The target was a bacterial protein containing an SCP2 domain, a fold commonly associated with lipid binding. Its site was a largely hydrophobic, helical surface with charged residues around it.

The target sequence: MAYPFPSDEWLQVLVEVLNSDERYAEVAKNWEGDMTVVIEPEDGDERQDLPVAVYLDLWHGKCRSARFIDLEKEEMPDAAFTLRARIDNIQKLFTGQLDPIQAMMTRRLRVEGNMAYMLRNVPTVLDFVRCCQKVPIEE

The starting design, a helical minibinder of 63 residues: DDEEIKEFLRVFMDEVKSVDDPKRRKILLKYLKKFAKFAKKHGPGLKKIVKEAEDFIKYYENQ

The predicted pose of the binder on its target:
Amino acid sequence: MAYPFPSDEWLQVLVEVLNSDERYAEVAKNWEGDMTVVIEPEDGDERQDLPVAVYLDLWHGKCRSARFIDLEKEEMPDAAFTLRARIDNIQKLFTGQLDPIQAMMTRRLRVEGNMAYMLRNVPTVLDFVRCCQKVPIEE
Amino acid sequence: DDEEIKEFLRVFMDEVKSVDDPKRRKILLKYLKKFAKFAKKHGPGLKKIVKEAEDFIKYYENQ
């Protein structure tokens, strides 16, 4: 079954994948950094449901909590990292149509935060994307 | 663009160099190889930085 993206259903499945995937548990076992994923509209695209921000409390190989951020009612959390991508790029990334290495290097997936820490732990970032790819999404 | 890819590779190599644990460095060298392969395919404007990355990998793997 494919889930609407982005959606509450999608996020709940993602949390389940992150907390049950044995490879992620090992690769990310020392990762200390909560993360906000910001999904941006394409230029000239006036989708009413974008931008959307998703907060994930990623800690030692687990996702301890996750929630959508209502950008009209609250400020972005001061998370350790912010990942930004336009909706088109993030859908390609999460469906395996865009290589995460290519996305990072060309800034189609933009990472903000402690860059030294992120680069020393790049395997964790890539494995997080792999887990996202395990969640079937519509469109 | 080429400049973003060049900067990514330079900063990544600096971080790999600063890692104390040889096992961790070895893992990061595997990713540097993947990054260099992508950059090599991306275009000829990256040949120099790709050569630098390849030489960097050789140095640390053959020590």

Every structure and outcome here was predicted by a model, with no experimental test. Residues numbered 99 and above belong to the target, and lower positions to the binder.

## Mutant 1

We begin with E to L at position 4, where the glutamate formed a salt bridge with R107. This substitution was predicted to be unfavorable for binding. Leucine lay against M105 and the binder shifted, perhaps because nothing replaced its link to R107.

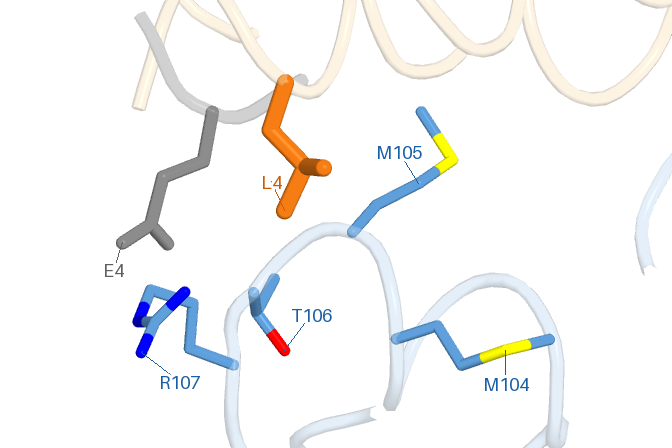
E to L at position 4 near M105 and R107, with the old side chain gray, the new one orange and the target blue. Dashes in these pictures mark polar contacts in a single prediction; the description keeps to bonds found in a majority of the models.

## Mutant 2

Next came F to I at position 8, which rested on M105 and L119. The result was a far tighter predicted binder and became the running best. Isoleucine kept both partners, while V11 gained M115 and A116. The smaller, branched side chain probably let the first helix settle better.

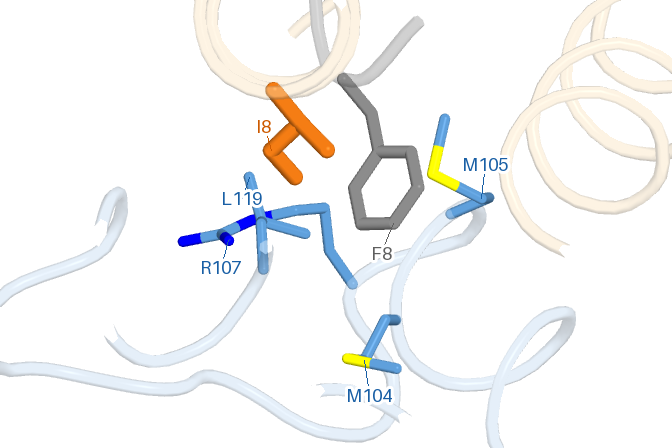
F to I at position 8, with M104, M105, R107 and L119.

## Mutant 3

This mutant combined D to N at position 1, F to N at 12, L to M at 28 and F to A at 38. D1 had grazed R107, F12 touched L119, L28 touched R120, and F38 covered D99, I101, Q102 and M105. Against the running best, the prediction was far worse. N12 hydrogen-bonded to the L119 backbone, but M28 lost contact and the binder moved. Removing two aromatic rings plausibly cost too much packing.

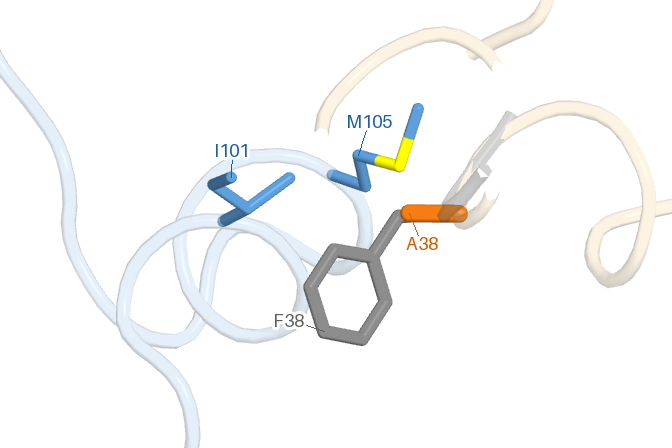
F to A at position 38 near I101 and M105, with the old binder laid onto the new pose.

## Mutant 4

F to M at position 35 replaced a ring touching I101, M104, M105, L119 and V122. The substitution was computed to be strongly unfavorable. No reliable placement emerged, suggesting that a flexible chain could not stand in for the ring.

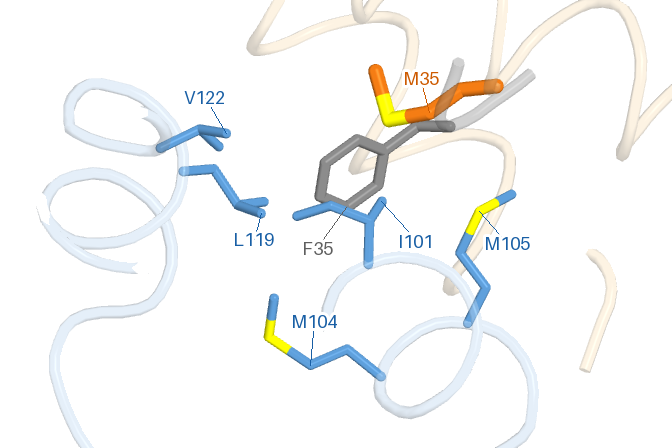
F to M at position 35, with I101, M104, M105, L119 and V122.

## Mutant 5

Here we had I to A at position 5, I to T at 27 and F to Y at 35. I5 touched M105, I27 brushed P123, and F35 occupied that same hydrophobic patch. The mutant was predicted to bind more tightly and became the running best. A5 and T27 kept their predecessors' contacts, while Y35 hydrogen-bonded to D99 and lay against I101, Q102 and M105. The hydroxyl may have helped, though it was not tested alone.

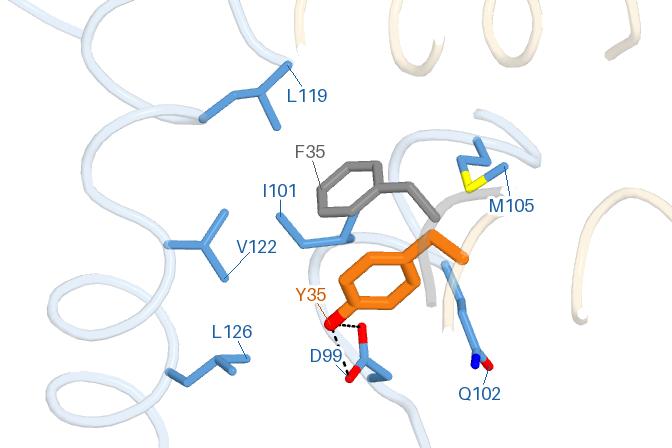
F to Y at position 35, with D99, I101, Q102, M105, L119 and V122.

## Mutant 6

I to L at position 8 came with E to R at 15 and K to R at 34. I8 touched M104, M105 and L119, while E15 paired with R120 and K34 with D99. The computed outcome fell far below the running best. The model could not place the mutant reliably, and repulsion between R15 and R120 was one possible cause.

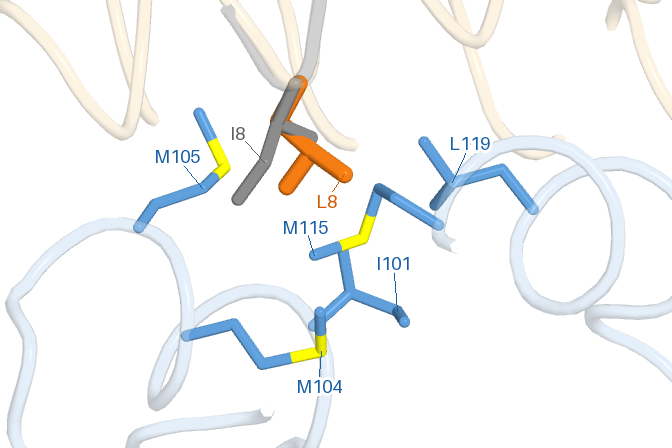
I to L at position 8 near M104, M105 and L119, with the mutant laid onto the earlier pose.

## Mutant 7

The substitutions were E to K at position 4, V to S at 11, E to T at 15 and Y to F at 31. The glutamates paired with R107 and R120, V11 touched M115, A116 and L119, and Y31 touched V122 and L126. The combination was predicted to be very unfavorable. F31 kept its packing, but both salt bridges vanished, K4 faced the positive R107, and S11 only skimmed L119. Charge and packing probably both suffered.

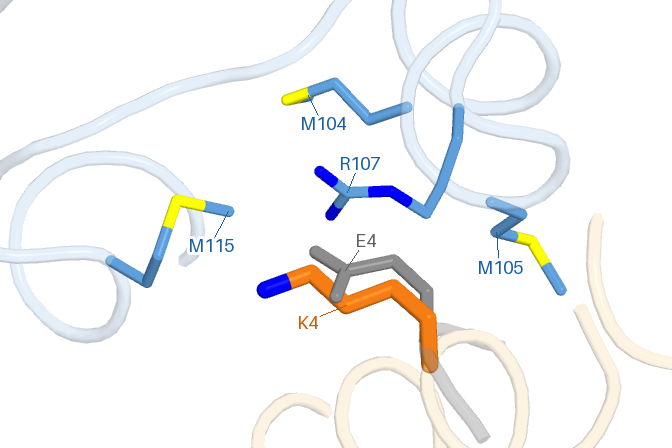
E to K at position 4, with M104, M105, R107 and M115.

## Mutant 8

Next were E to A at position 4, P to K at 22, K to F at 30 and H to L at 42. Only E4, paired with R107, had a steady target contact. This gave a tighter predicted binder, the new running best. A4 nestled against M105 and R107, L42 reached T106, and K22 and F30 stayed off the interface. D1 took over the R107 salt bridge, which may explain why E4 was dispensable here.

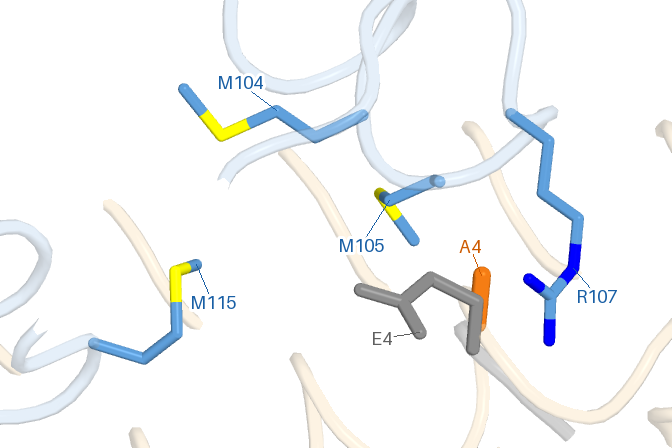
E to A at position 4, with M104, M105, R107 and M115.

## Mutant 9

This mutant carried D to V at position 1, T to V at 27, Y to L at 31 and F to I at 38. D1 paired with R107, T27 brushed P123, Y31 covered V122, P123 and L126, and F38 covered Q102, M105 and T106. Beside the running best, it was modelled as far worse. The salt bridge disappeared, L31 kept only V122, and I38 only Q102. The smaller side chains apparently covered too little surface.

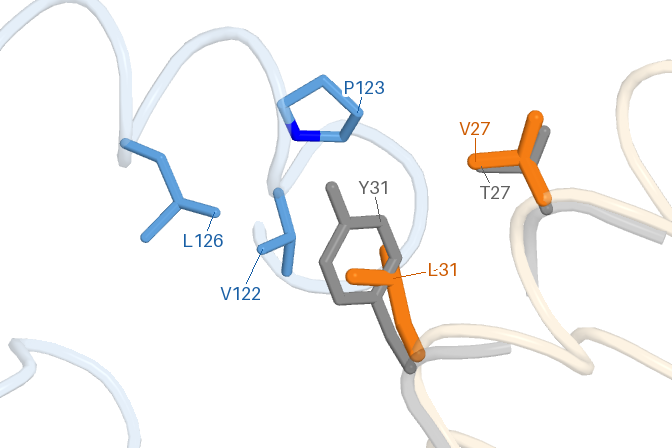
Y to L at position 31 and T to V at 27, with V122, P123 and L126.

## Mutant 10

D to V at position 1 and Y to L at 31 returned, with A to G at 5 and I to F at 8. D1 held R107, Y31 spanned V122, P123 and L126, and A5 and I8 shared M105. The set was predicted to be strongly unfavorable. G5 made a backbone hydrogen bond with M105 and F8 added I101, but R107 and L126 lost their partners. Phenylalanine at 8 may again have fitted poorly.

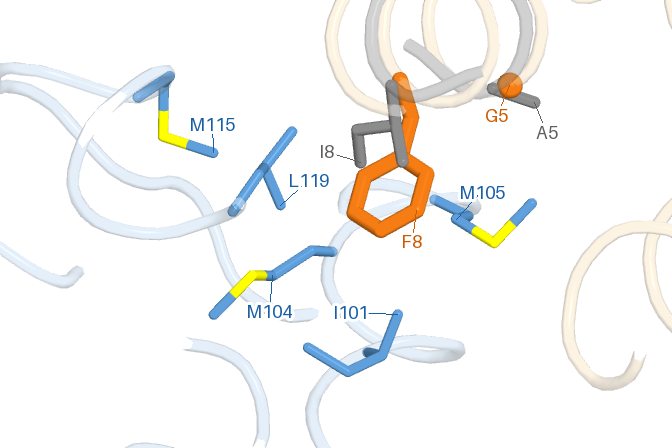
I to F at position 8 and A to G at 5, with I101, M104, M105, M115 and L119.

## Mutant 11

F to Y at position 38 altered the ring on Q102, M105 and T106. Predicted binding was about as tight as before, and the running best stayed. Tyrosine kept those contacts and hydrogen-bonded to R108, but D1 lost R107, so the gain and loss may have cancelled.

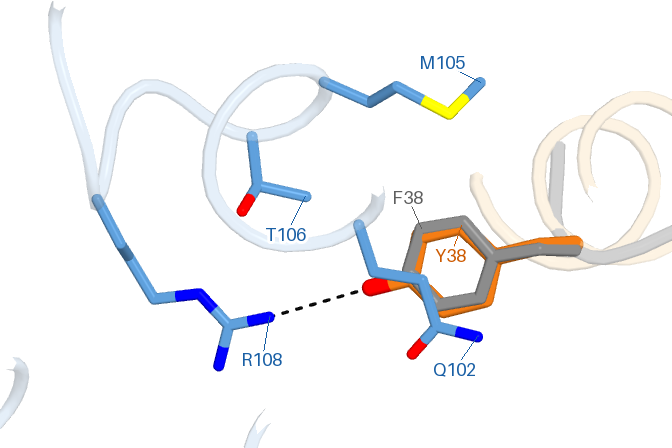
F to Y at position 38, with Q102, M105, T106 and R108.

## Mutant 12

Y to R at position 35 replaced the residue that hydrogen-bonded to D99 and touched I101, Q102 and M105. The prediction was far worse than for the running best. Arginine formed a salt bridge with D99, but K34 lost its own. The binder seemingly gave up a ring merely to swap one ion pair for another.

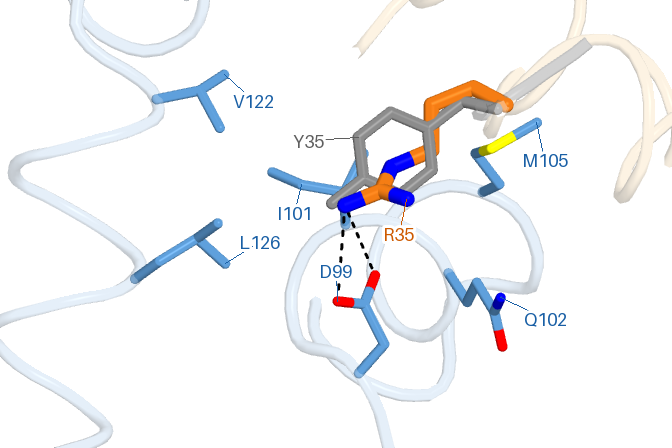
Y to R at position 35, with D99, I101, Q102, M105, V122 and L126.

## Mutant 13

Then came D to S at position 1, E to K at 15 and L to Q at 42. The two acids paired with R107 and R120, and L42 touched T106. Together these substitutions were computed to be unfavorable. S1 made a backbone hydrogen bond with M105, but Q42 hardly reached T106. Losing both salt bridges and putting K15 beside R120 probably hurt.

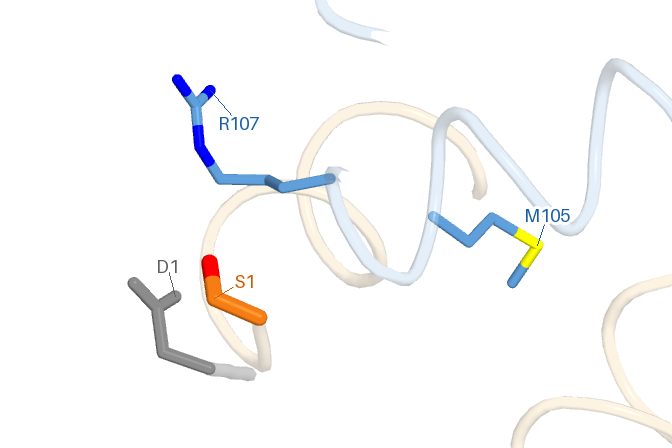
D to S at position 1, with M105 and R107.

## Mutant 14

We turn to D to E at position 1, I to L at 8, Y to F at 35 and F to I at 38. D1 held R107, Y35 held D99, and I8 and F38 both touched M105. The result was a looser predicted binder than the running best. L8 kept the same partners and F35 returned to L119 and V122, but E1 made no steady contact and I38 left M105 and T106. Lost polar links to D99 and R107 may have contributed.

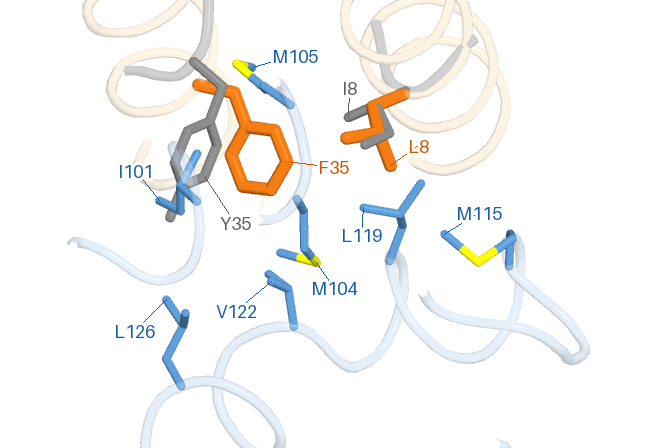
Y to F at position 35 and I to L at 8, with I101, M104, M105, L119 and V122.

## Mutant 15

This mutant had A to I at position 5, K to R at 33 and F to V at 56. Only A5 steadily touched the target, at M105. Compared with the running best, it was predicted to be worse. I5 still met M105, but A4 lost M105 and L42 lost T106. The contacts did not settle which substitution was responsible.

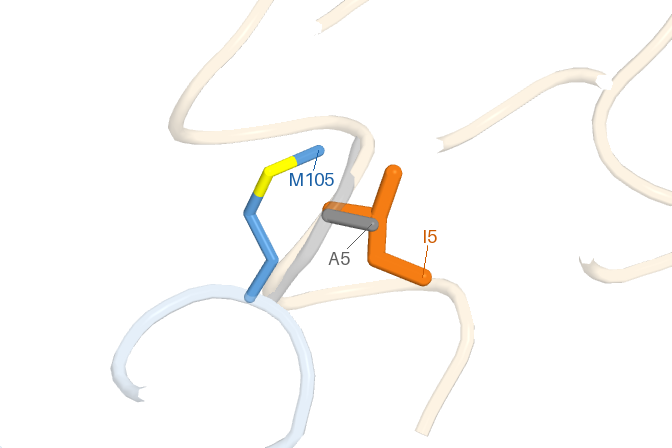
A to I at position 5, with M105.

## Mutant 16

D to W at position 1, L to D at 28 and Y to L at 35 replaced partners of R107, R120 and D99, respectively. The combination was modelled as highly unfavorable, and no trustworthy complex emerged. Losing the ring at 35 was a plausible contributor.

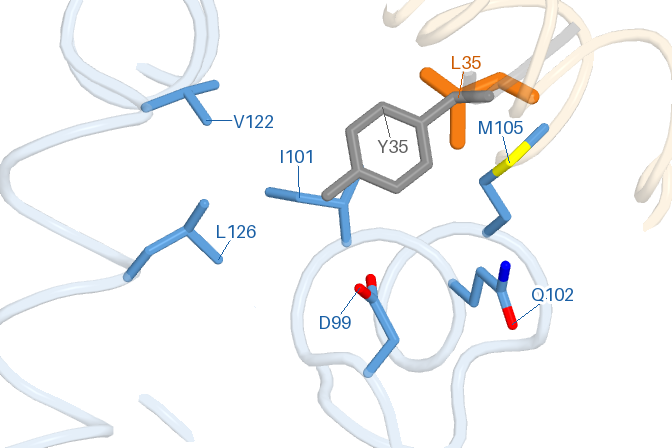
Y to L at position 35, with D99, I101, Q102, M105, V122 and L126.

## Mutant 17

Here the substitutions were I to V at position 8, E to H at 15, F to M at 38 and A to I at 39. I8 and F38 rested on M105, A39 grazed it, and E15 paired with R120. The mutant was predicted to bind far more loosely than the running best. Its placement was too uncertain to show why.

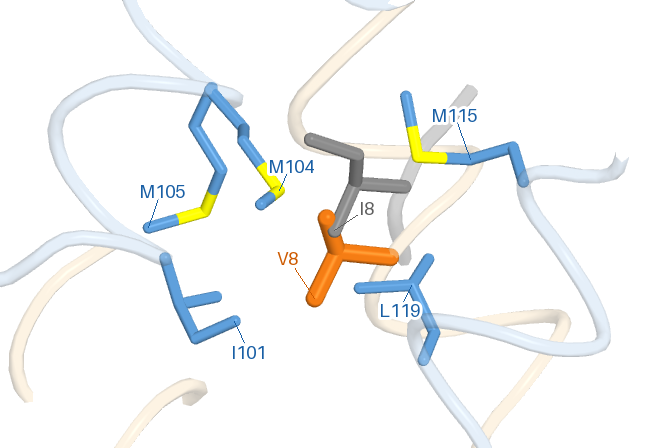
I to V at position 8, with I101, M104, M105, M115 and L119.

## The resulting design

The overall best was mutant 8, which also carried the substitutions of mutants 2 and 5. It had a confidently modelled interface and was predicted to bind far better than the start.

Its sequence: DDEAAKEILRVFMDEVKSVDDKKRRKTLLFYLKKYAKFAKKLGPGLKKIVKEAEDFIKYYENQ

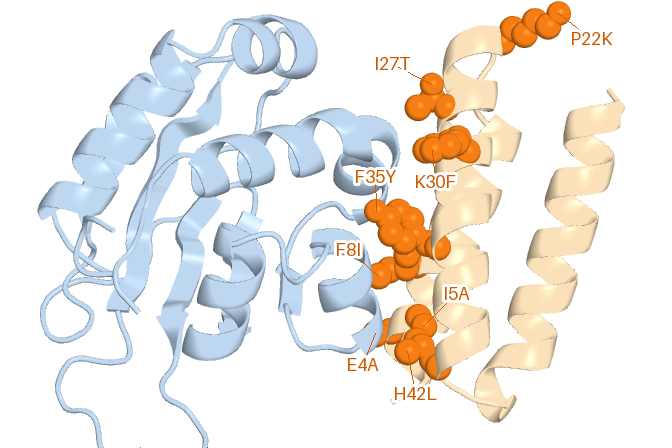
The final complex, with the target pale blue, the binder pale orange and side chains that differ from the start as orange spheres.

So what did this target want? The predictions favored hydrophobic coverage of M105, L119 and V122. Isoleucine at 8 had the clearest support, alongside V11 and F12. Aromatic rings were favored at 31, 35 and 38, with tyrosine at 35 reaching D99 and either phenylalanine or tyrosine serving at 38. Alanines at 4 and 5 and leucine at 42 accompanied gains, but only in combinations.

Around that core, the predictions favored complementary charges: D1 for R107, E15 for R120 and K34 for D99. They argued against phenylalanine at 8, against methionine or arginine at 35 and, less directly, against placing positive charges opposite the target's arginines.